# Antibody side-chain swaps against an actinomycete carrier domain

The target, a carrier domain-containing protein from Actinomycetes: MRNTAEQVRKFIVEDLGWGGSPSELTDNLPLIEKGILDSLGLLSLVTHLENSLGIQVDDRDIVPENLGTLRTIDQYVARKLEEARSQKAASAPM

The starting antibody Fv: VH: QVQLVQSGAEVKKPGSSVKVSCKASGYTFTDYDINWVRQAPGQGLEWMGEIYPGDDYTYYNEKFKAKATITADKSTSTAYMELSSLRSEDTAVYYCARSIDDTRSIILYWGQGTTVTVSS VL: DIQMTQSPSSLSASVGDRVTITCRASQDVFESLNWYQQKPGKAPKLLIYYAKNLQSGVPSRFSGSGSGTDFTFTISSLQPEDIATYFCQQFWDEPLTFGGGTKVEIK

Here is the predicted structure of the unmutated complex.
């Protein structure tokens, strides 16, 4: 299992160039409301998650309830990873 | 003042179970993760898992997933860890601990520990 | 799982000495590393988070440095109350993992 919140925190600081320190990005901080993730940053984050973690993010899932905080991002990714495992298990040869 | 107070020491026989409690005070219980960490005699620290009481979302170290069940009771501000099918290897001090500022991966406040001894 | 290897496992030093403890991760953990102090019979105490940030109330003689896989914890001038075991802990990936500890004693 991964700590996706820590990976996204690093991504925001290093790849998106956000000027604060990682310790300011607490797990419940509203990233979209505070302007830390604007629409371009959010799409960049989605691309990052898909490439680094191998999940697929539906356009319908790009909402604050899933991606608005580090905590919700972490929980969303955990759900998507579990769905991928379940689909792989269901398609295994019997 | 943030405080985590754990239940007392337990001596258990192999095959039985134990439920360790962790009473939190001095903060809003639902806002911060509670971690569980064990320390076997003469060994280092092992992270067992955590719970966010705000939504009961629980993460487990895969090593302990079949051994431990982590829960929380919001009405009493108390987290619990139940250990099943106890073996002598489960003899350890078990700590509950709270994160620094809703950043769940940095642990600041620790309970006093609960010694669980498993012997015949 | 990310393995954390701490060295030395124990050391003995005089009051006023500079003490250095190292921690190596089996893979890149960037700066996602904490340092804890544990005195006998007590719970661990957070000293340093994110490799180098001193926790509130912790004396300035404690410091941390490093990134990636190699980290250093330093006590600039060892005091009698610093007798303890020190642990590093990575939080880059789950499960969270700790180093084996370094026992520090006074000669």
């Amino acid at each position: 299992m991964r700590n996706t919140a820590e990976q996204v925190r690093k991504f925001i600081v290093e790849d998106l160039g956000w000027g604060g320190s990682p310790s300011e990005l607490t797990d419940n901080l509203p990233l979209i409301e505070k302007g830390i993730l604007d629409s371009l940053g959010l799409l960049s984050l989605v691309t990052h998650l898909e490439n680094s973690l191998g999940i697929q993010v539906d356009d319908r899932d790009i909402v604050p309830e899933n991606l608005g905080t580090l905590r919700t991002i972490d929980q969303y990714v955990a759900r998507k990873l579990e769905e991928a495992r379940s689909q792989k298990a269901a398609s295994a040869p019997m | 003042q943030v405080q985590l107070v754990q239940s007392g020491a337990e001596v258990k026989k192999p095959g039985s179970s134990v439920k360790v409690s962790c009473k939190a005070s001095g903060y809003t219980f639902t806002d911060y993760d509670i971690n569980w960490v064990r320390q076997a005699p003469g060994q280092g620290l092992e992270w067992m898992g955590e719970i966010y009481p705000g939504d009961d979302y629980t993460y487990y170290n895969e090593k302990f997933k079949a051994k431990a069940t982590i829960t929380a009771d919001k009405s009493t501000s108390t987290a619990y860890m139940e250990l099943s099918s106890l073996r002598s290897e489960d003899t350890a001090v078990y700590y509950c601990a709270r994160s620094i500022d809703d950043t769940r991966s940095i642990i600041l406040y620790w309970g006093q520990g609960t010694t669980v001894t498993v012997s015949s | 799982d990310i393995q954390m290897t701490q060295s030395p496992s124990s050391l003995s030093a005089s009051v006023g000495d500079r003490v250095t403890i190292t921690c190596r991760a089996s893979q890149d953990v960037f700066e996602s590393l904490n340092w804890y102090q544990q005195k006998p019979g007590k719970a661990p105490k957070l000293l340093i988070y994110y490799a180098k940030n001193l926790q509130s109330g912790v004396p300035s003689r404690f410091s941390g440095s490093g990134s990636g896989t190699d980290f250093t914890f330093t006590i600039s001038s060892l005091q009698p109350e610093d007798i303890a075991t020190y642990f590093c802990q990575q939080f880059w990936d789950e499960p969270l993992t700790f180093g084996g500890g370094t026992k520090v004693e006074i000669k």

The site spanned the target's N-terminus (Met1 to Asn3), a helix face from Glu6 to Glu14, the stretch from Pro22 to Asn28, and a second helix face from Arg71 to Ala78. The light chain mostly met the first helix, and the heavy chain the Asp27 loop and the second helix.

All structures and effects here were predicted by a model, and real binding may differ. Numbering is sequential along each chain. Antibody residues are marked heavy or light, and unmarked residues are the target's. Each round was compared with the parent, the best design up to then.

## Round 1: light tyrosine 50 to glutamine

Light Tyr50, in CDR-L2, hydrogen-bonded to Glu6 and Arg9 and lay against Glu6 and Pro22. The swap brought a large predicted loss. The antibody could no longer be placed reliably, suggesting that a polar group without the ring was not enough.

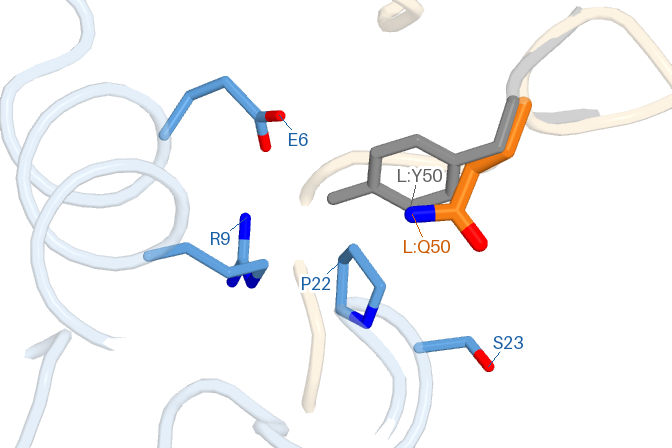
Light tyrosine 50 to glutamine, overlaid on the parent's pose near Glu6, Arg9 and Pro22, with the old side chain gray, the new orange and the target blue. The close-ups each come from a single predicted structure, whose polar contacts are dashed; the discussion ignores those that don't recur across predictions.

## Round 2: heavy serine 105 to glutamate, light tyrosine 50 to histidine

Heavy Ser105, in CDR-H3, hydrogen-bonded to Asn3, while light Tyr50 linked Glu6, Arg9 and Pro22. The modelled interaction got weaker. The glutamate formed a salt bridge with Arg9 but sat near the like charges of Glu6 and Asp27. The histidine bonded to Glu6 but not Arg9. Either change could have been costly.

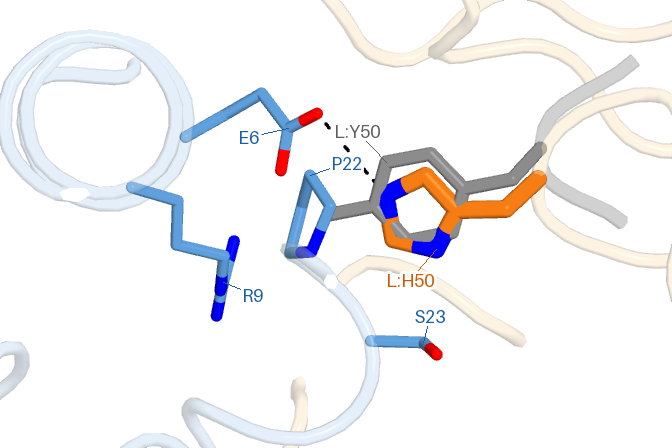
Light tyrosine 50 to histidine, beside Glu6, Arg9, Pro22 and Ser23.

## Round 3: light tyrosine 50 to lysine, light tryptophan 92 to glutamine

Light Trp92, in CDR-L3, rested on Glu6, Gln7 and Lys10, and light Tyr50 also covered Glu6. The pair was computed to be strongly unfavorable. No dependable pose emerged, perhaps because flexible chains replaced two rigid rings.

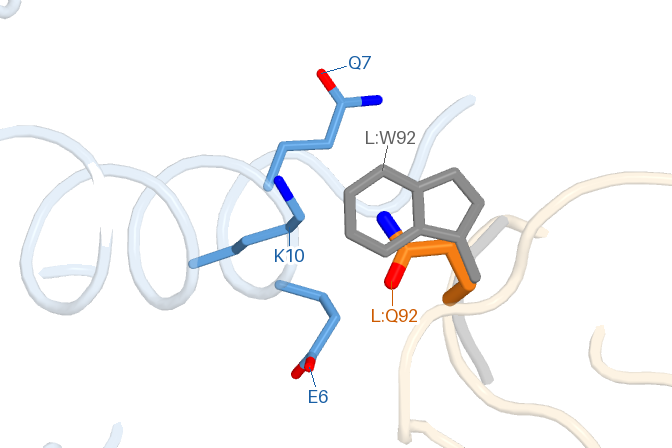
Light tryptophan 92 to glutamine, overlaid on the parent's pose by Glu6, Gln7 and Lys10.

## Round 4: heavy aspartate 33 to glycine, light phenylalanine 91 to leucine

Heavy Asp33, in CDR-H1, formed a salt bridge with Arg71 close to Asp27. Light Phe91 touched Glu6 and bonded to Asn3 through its backbone. Together the swaps were predicted to be harmful. Leucine kept both contacts, but glycine made no lasting ones and light Tyr50 left Pro22. Losing Arg71's partner was a plausible cause.

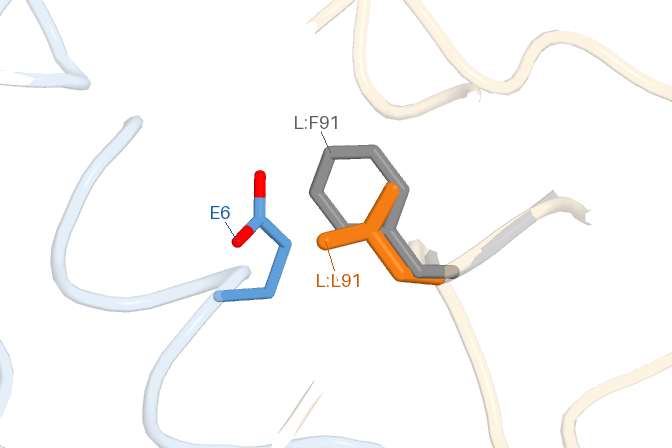
Light phenylalanine 91 to leucine, next to Glu6.

## Round 5: light phenylalanine 91 to tyrosine, light glutamate 94 to aspartate

Light Phe91 met Asn3 and Glu6, and light Glu94 lay on Met1 and Arg2, with a backbone bond to Met1. The swaps were predicted to be harmless but no improvement, so the parent stayed. Light Asp93 gained a salt bridge with Arg2, perhaps offsetting lost links to Met1, Glu6 and Asp74.

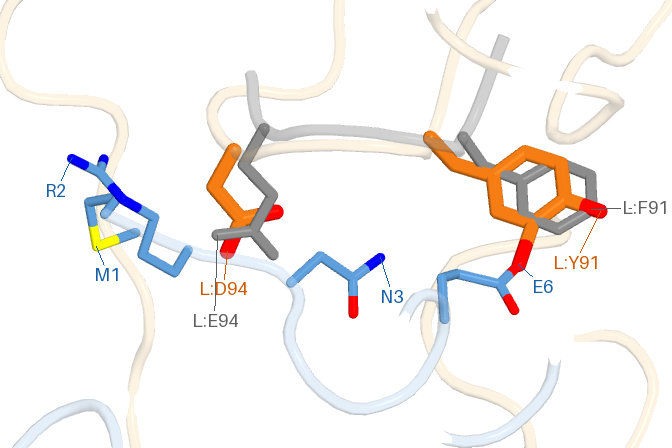
Light phenylalanine 91 to tyrosine and glutamate 94 to aspartate, with Met1, Arg2, Asn3 and Glu6.

## Round 6: light tryptophan 92 to phenylalanine

Light Trp92 covered Glu6, Gln7 and Lys10. A large predicted gain made this variant the parent. Phenylalanine kept all three contacts, light Phe30 extended onto Arg9 and Val13, and light Asp28 paired with Lys10. The smaller ring may have let CDR-L1 settle against the helix.

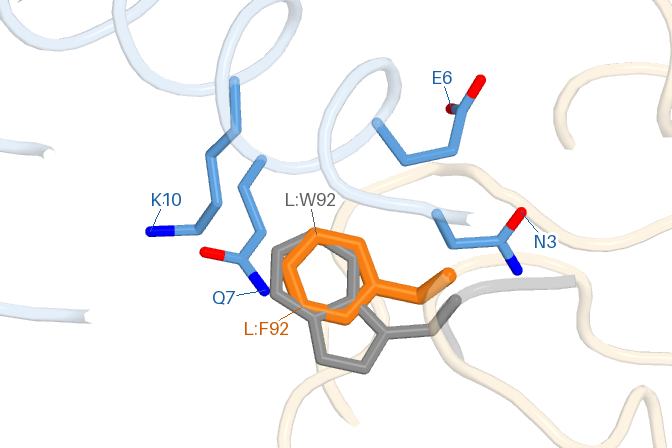
Light tryptophan 92 to phenylalanine, facing Glu6, Gln7 and Lys10.

## Round 7: light serine 32 to phenylalanine, light tyrosine 49 to asparagine

Light Ser32, in CDR-L1, hydrogen-bonded to Glu6, and light Tyr49, in the framework, touched Ser23. The modelled interaction got much weaker. The new ring met Lys10 and Pro22 instead of Glu6, asparagine held no contact, and the previous round's CDR-L1 gains vanished. Crowding was a possible cause.

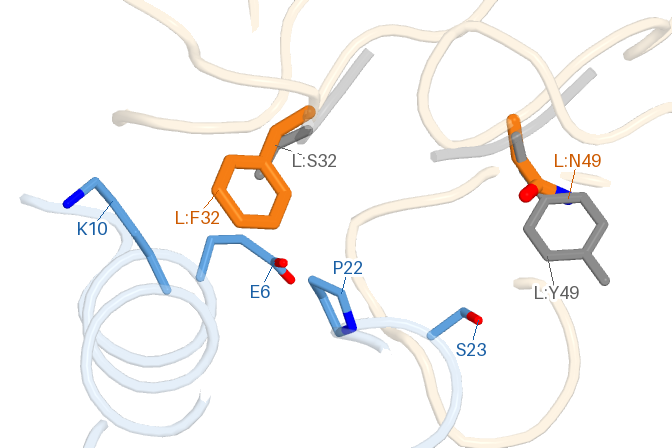
Light serine 32 to phenylalanine and tyrosine 49 to asparagine, among Glu6, Lys10, Pro22 and Ser23.

## Round 8: light tyrosine 50 to leucine, light phenylalanine 92 to histidine

Light Tyr50 bonded to Glu6 and Arg9 and touched Pro22 and Ser23, while light Phe92 lay along the first helix. The result was a large predicted loss. The pose became uncertain, possibly because leucine could not make tyrosine's hydrogen bonds, though the more polar histidine may have contributed.

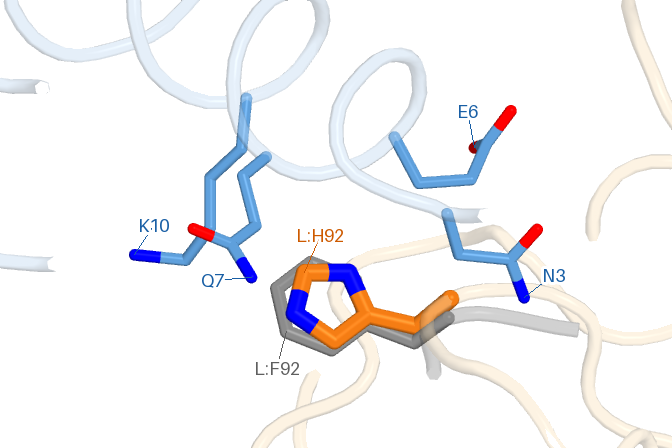
Light phenylalanine 92 to histidine, overlaid on the parent's pose near Glu6, Gln7 and Lys10.

## Round 9: light phenylalanine 30 to methionine

Light Phe30, in CDR-L1, spread across Arg9, Lys10, Val13, Glu14 and Pro22. This swap was predicted to be very harmful. Methionine retained only Lys10, suggesting that the patch needed a broad ring more than hydrophobicity alone.

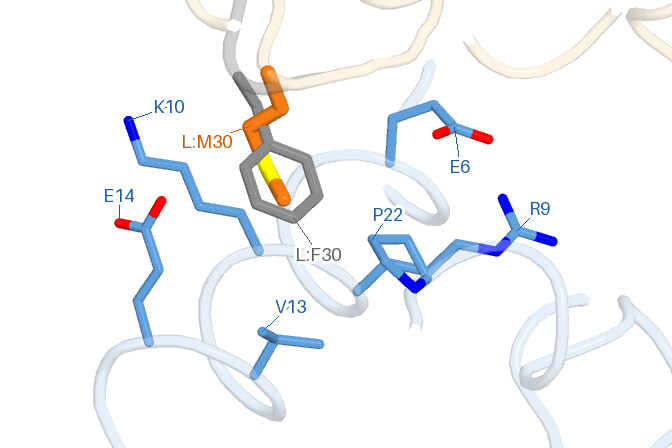
Light phenylalanine 30 to methionine, by Arg9, Lys10, Val13, Glu14 and Pro22.

## Round 10: light phenylalanine 30 to tryptophan, light glutamate 94 to aspartate

Light Phe30 covered that same patch, and light Glu94 now formed a salt bridge with Arg2. The pair was computed to be favorable, and both swaps entered the parent. Tryptophan covered most of the patch and hydrogen-bonded to Glu14, which phenylalanine could not do. Aspartate touched Arg2 and Asn3 without the bridge. The new bond may have helped, but neither swap was tested alone.

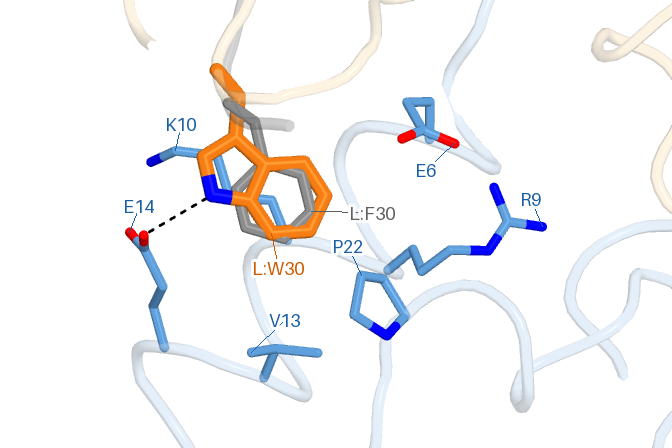
Light phenylalanine 30 to tryptophan, with Lys10, Val13, Glu14 and Pro22.

## Round 11: light serine 32 to threonine, light phenylalanine 91 to isoleucine

Both old residues touched Glu6, light Ser32 with a hydrogen bond. A predicted loss followed. Threonine lost that bond, and isoleucine and light Tyr50 stopped packing against Glu6. Branching near the backbone may have fitted poorly here.

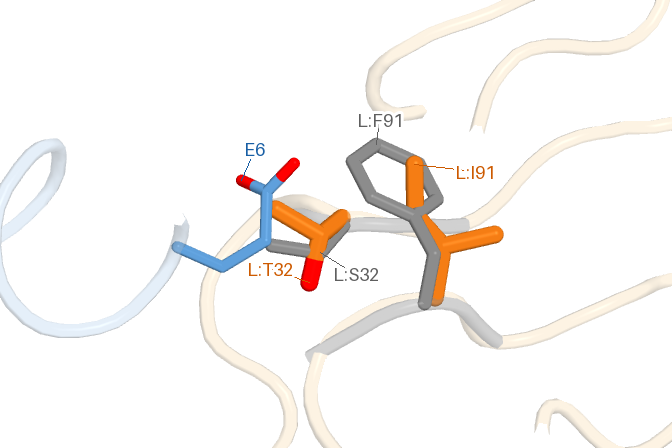
Light serine 32 to threonine and phenylalanine 91 to isoleucine, around Glu6.

## Round 12: heavy tyrosine 57 to phenylalanine, heavy threonine 103 to serine

Heavy Tyr57, in CDR-H2, leaned on Gln75, and heavy Thr103 grazed Arg9 and Leu25 to Asp27. The modelled interaction was about unchanged, and the parent was kept. Phenylalanine reached Gln75 and Ala78 while serine stayed peripheral, so the lost hydroxyl and methyl seemed dispensable.

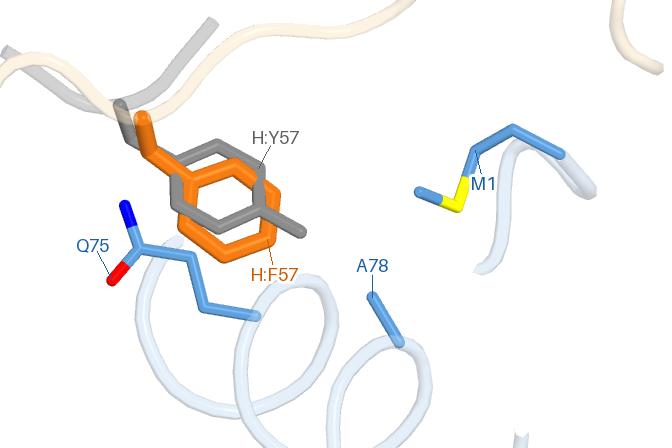
Heavy tyrosine 57 to phenylalanine, near Gln75 and Ala78.

## Round 13: light serine 32 to histidine, light phenylalanine 91 to tyrosine

Light Ser32 bonded to Glu6, and light Phe91 met Glu6 and Asn3. These swaps were computed to be highly unfavorable. The antibody adopted a different pose, with histidine at Asn3 and Asp74 and tyrosine only brushing Arg2. Since the tyrosine was tolerated in round 5, histidine's bulk was the likelier cause.

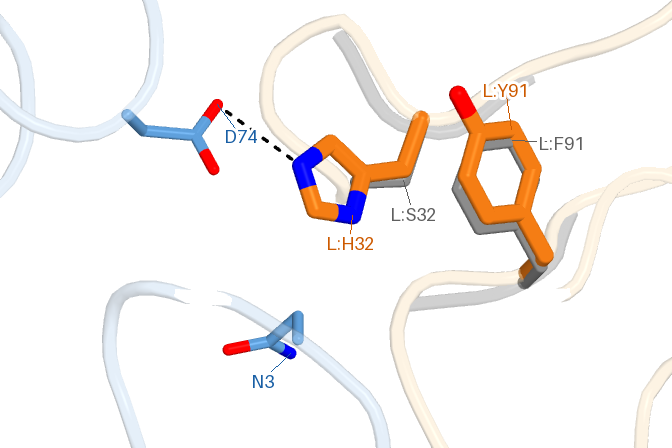
Light serine 32 to histidine and phenylalanine 91 to tyrosine, with the parent overlaid on the new pose near Asn3 and Asp74.

## Round 14: heavy threonine 103 to asparagine, light phenylalanine 92 to glutamate

Heavy Thr103 skimmed the Asp27 loop, and light Phe92 rested on Glu6, Gln7 and Lys10. The modelled interaction weakened sharply. Asparagine made only glancing contacts, and heavy Asp102 rearranged its bonds. Glutamate gave up the ring's packing and approached Glu6, probably adding repulsion.

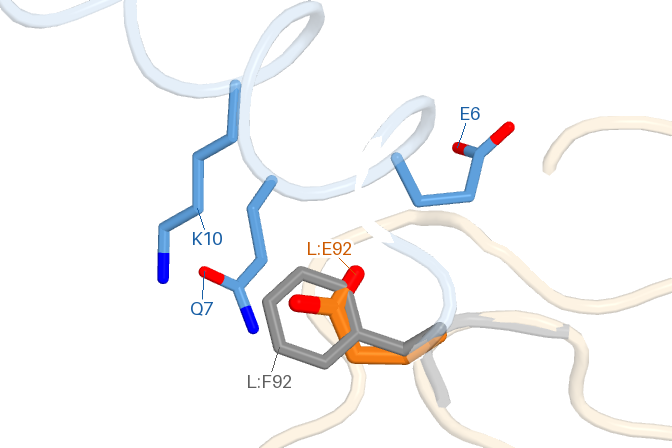
Light phenylalanine 92 to glutamate, beside Glu6, Gln7 and Lys10.

## Round 15: heavy aspartate 33 to asparagine, heavy threonine 58 to isoleucine

Heavy Asp33 paired with Arg71, while heavy Thr58 had no persistent target contact. The swaps were predicted to be helpful, and both were carried forward. Asparagine hydrogen-bonded to Arg71, and light Asp93 gained a bond to Gln7. Keeping an Arg71 partner while removing charge near Asp27 may have helped. Isoleucine stayed off the target, so contacts could not explain any part it played.

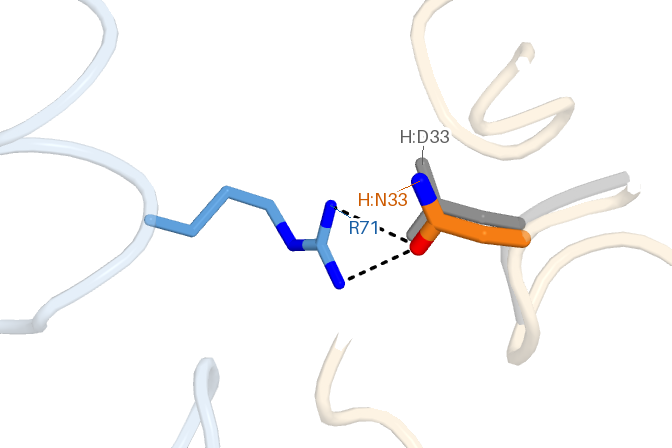
Heavy aspartate 33 to asparagine, next to Arg71.

## Round 16: light phenylalanine 92 to glutamate

Light Phe92 now lay on Gln7 and Lys10. Made alone, this swap gave a predicted loss, and the parent stood. Glutamate only brushed Asn3, Glu6 and Gln7, so lost ring packing was the likely cost.

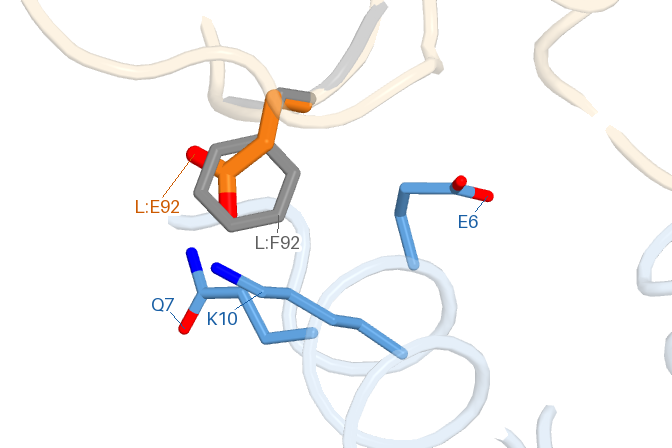
Light phenylalanine 92 to glutamate, with Glu6, Gln7 and Lys10.

## The resulting design

The best design came from round 15: VH: QVQLVQSGAEVKKPGSSVKVSCKASGYTFTDYNINWVRQAPGQGLEWMGEIYPGDDYIYYNEKFKAKATITADKSTSTAYMELSSLRSEDTAVYYCARSIDDTRSIILYWGQGTTVTVSS VL: DIQMTQSPSSLSASVGDRVTITCRASQDVWESLNWYQQKPGKAPKLLIYYAKNLQSGVPSRFSGSGSGTDFTFTISSLQPEDIATYFCQQFFDDPLTFGGGTKVEIK

It carried heavy Asn33 and Ile58 and light Trp30, Phe92 and Asp94. Its interface was modelled with confidence, and its predicted gain over the start was large.

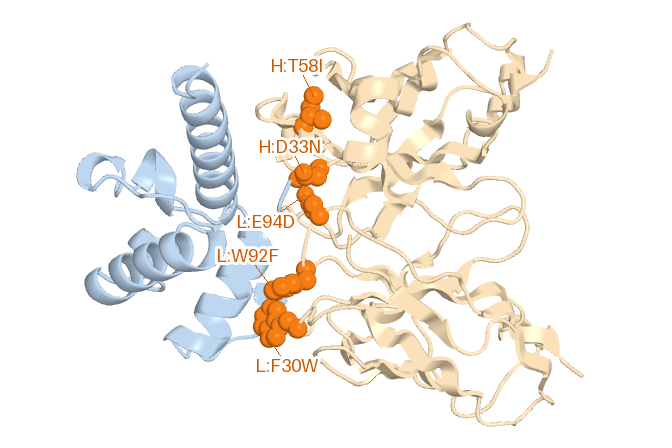
The whole complex, with the target pale blue, the antibody pale orange and the changed side chains as orange spheres.

## What the predictions favored

The clearest preferences were for light-chain rings around the first helix: a broad aromatic at 30 over Lys10, Val13 and Pro22, tyrosine at 50 by Glu6 and Pro22, and phenylalanine at 92 against Gln7 and Lys10. A small serine at light 32 suited Glu6, and an aromatic at light 91 seemed safest, although both positions were changed only in paired swaps.

On the heavy chain, the favored design offered Arg71 a neutral hydrogen-bonding partner at 33. Heavy Asp102, Arg104 and Ser105 held the Asp27 loop and Asn3, and heavy Tyr52, Asp55, Tyr57 and Tyr59 met the second helix, though most of these were never varied.

The predictions argued against flexible replacements for the light-chain rings, bulk at light 32, and added negative charge near Glu6 or Asp27.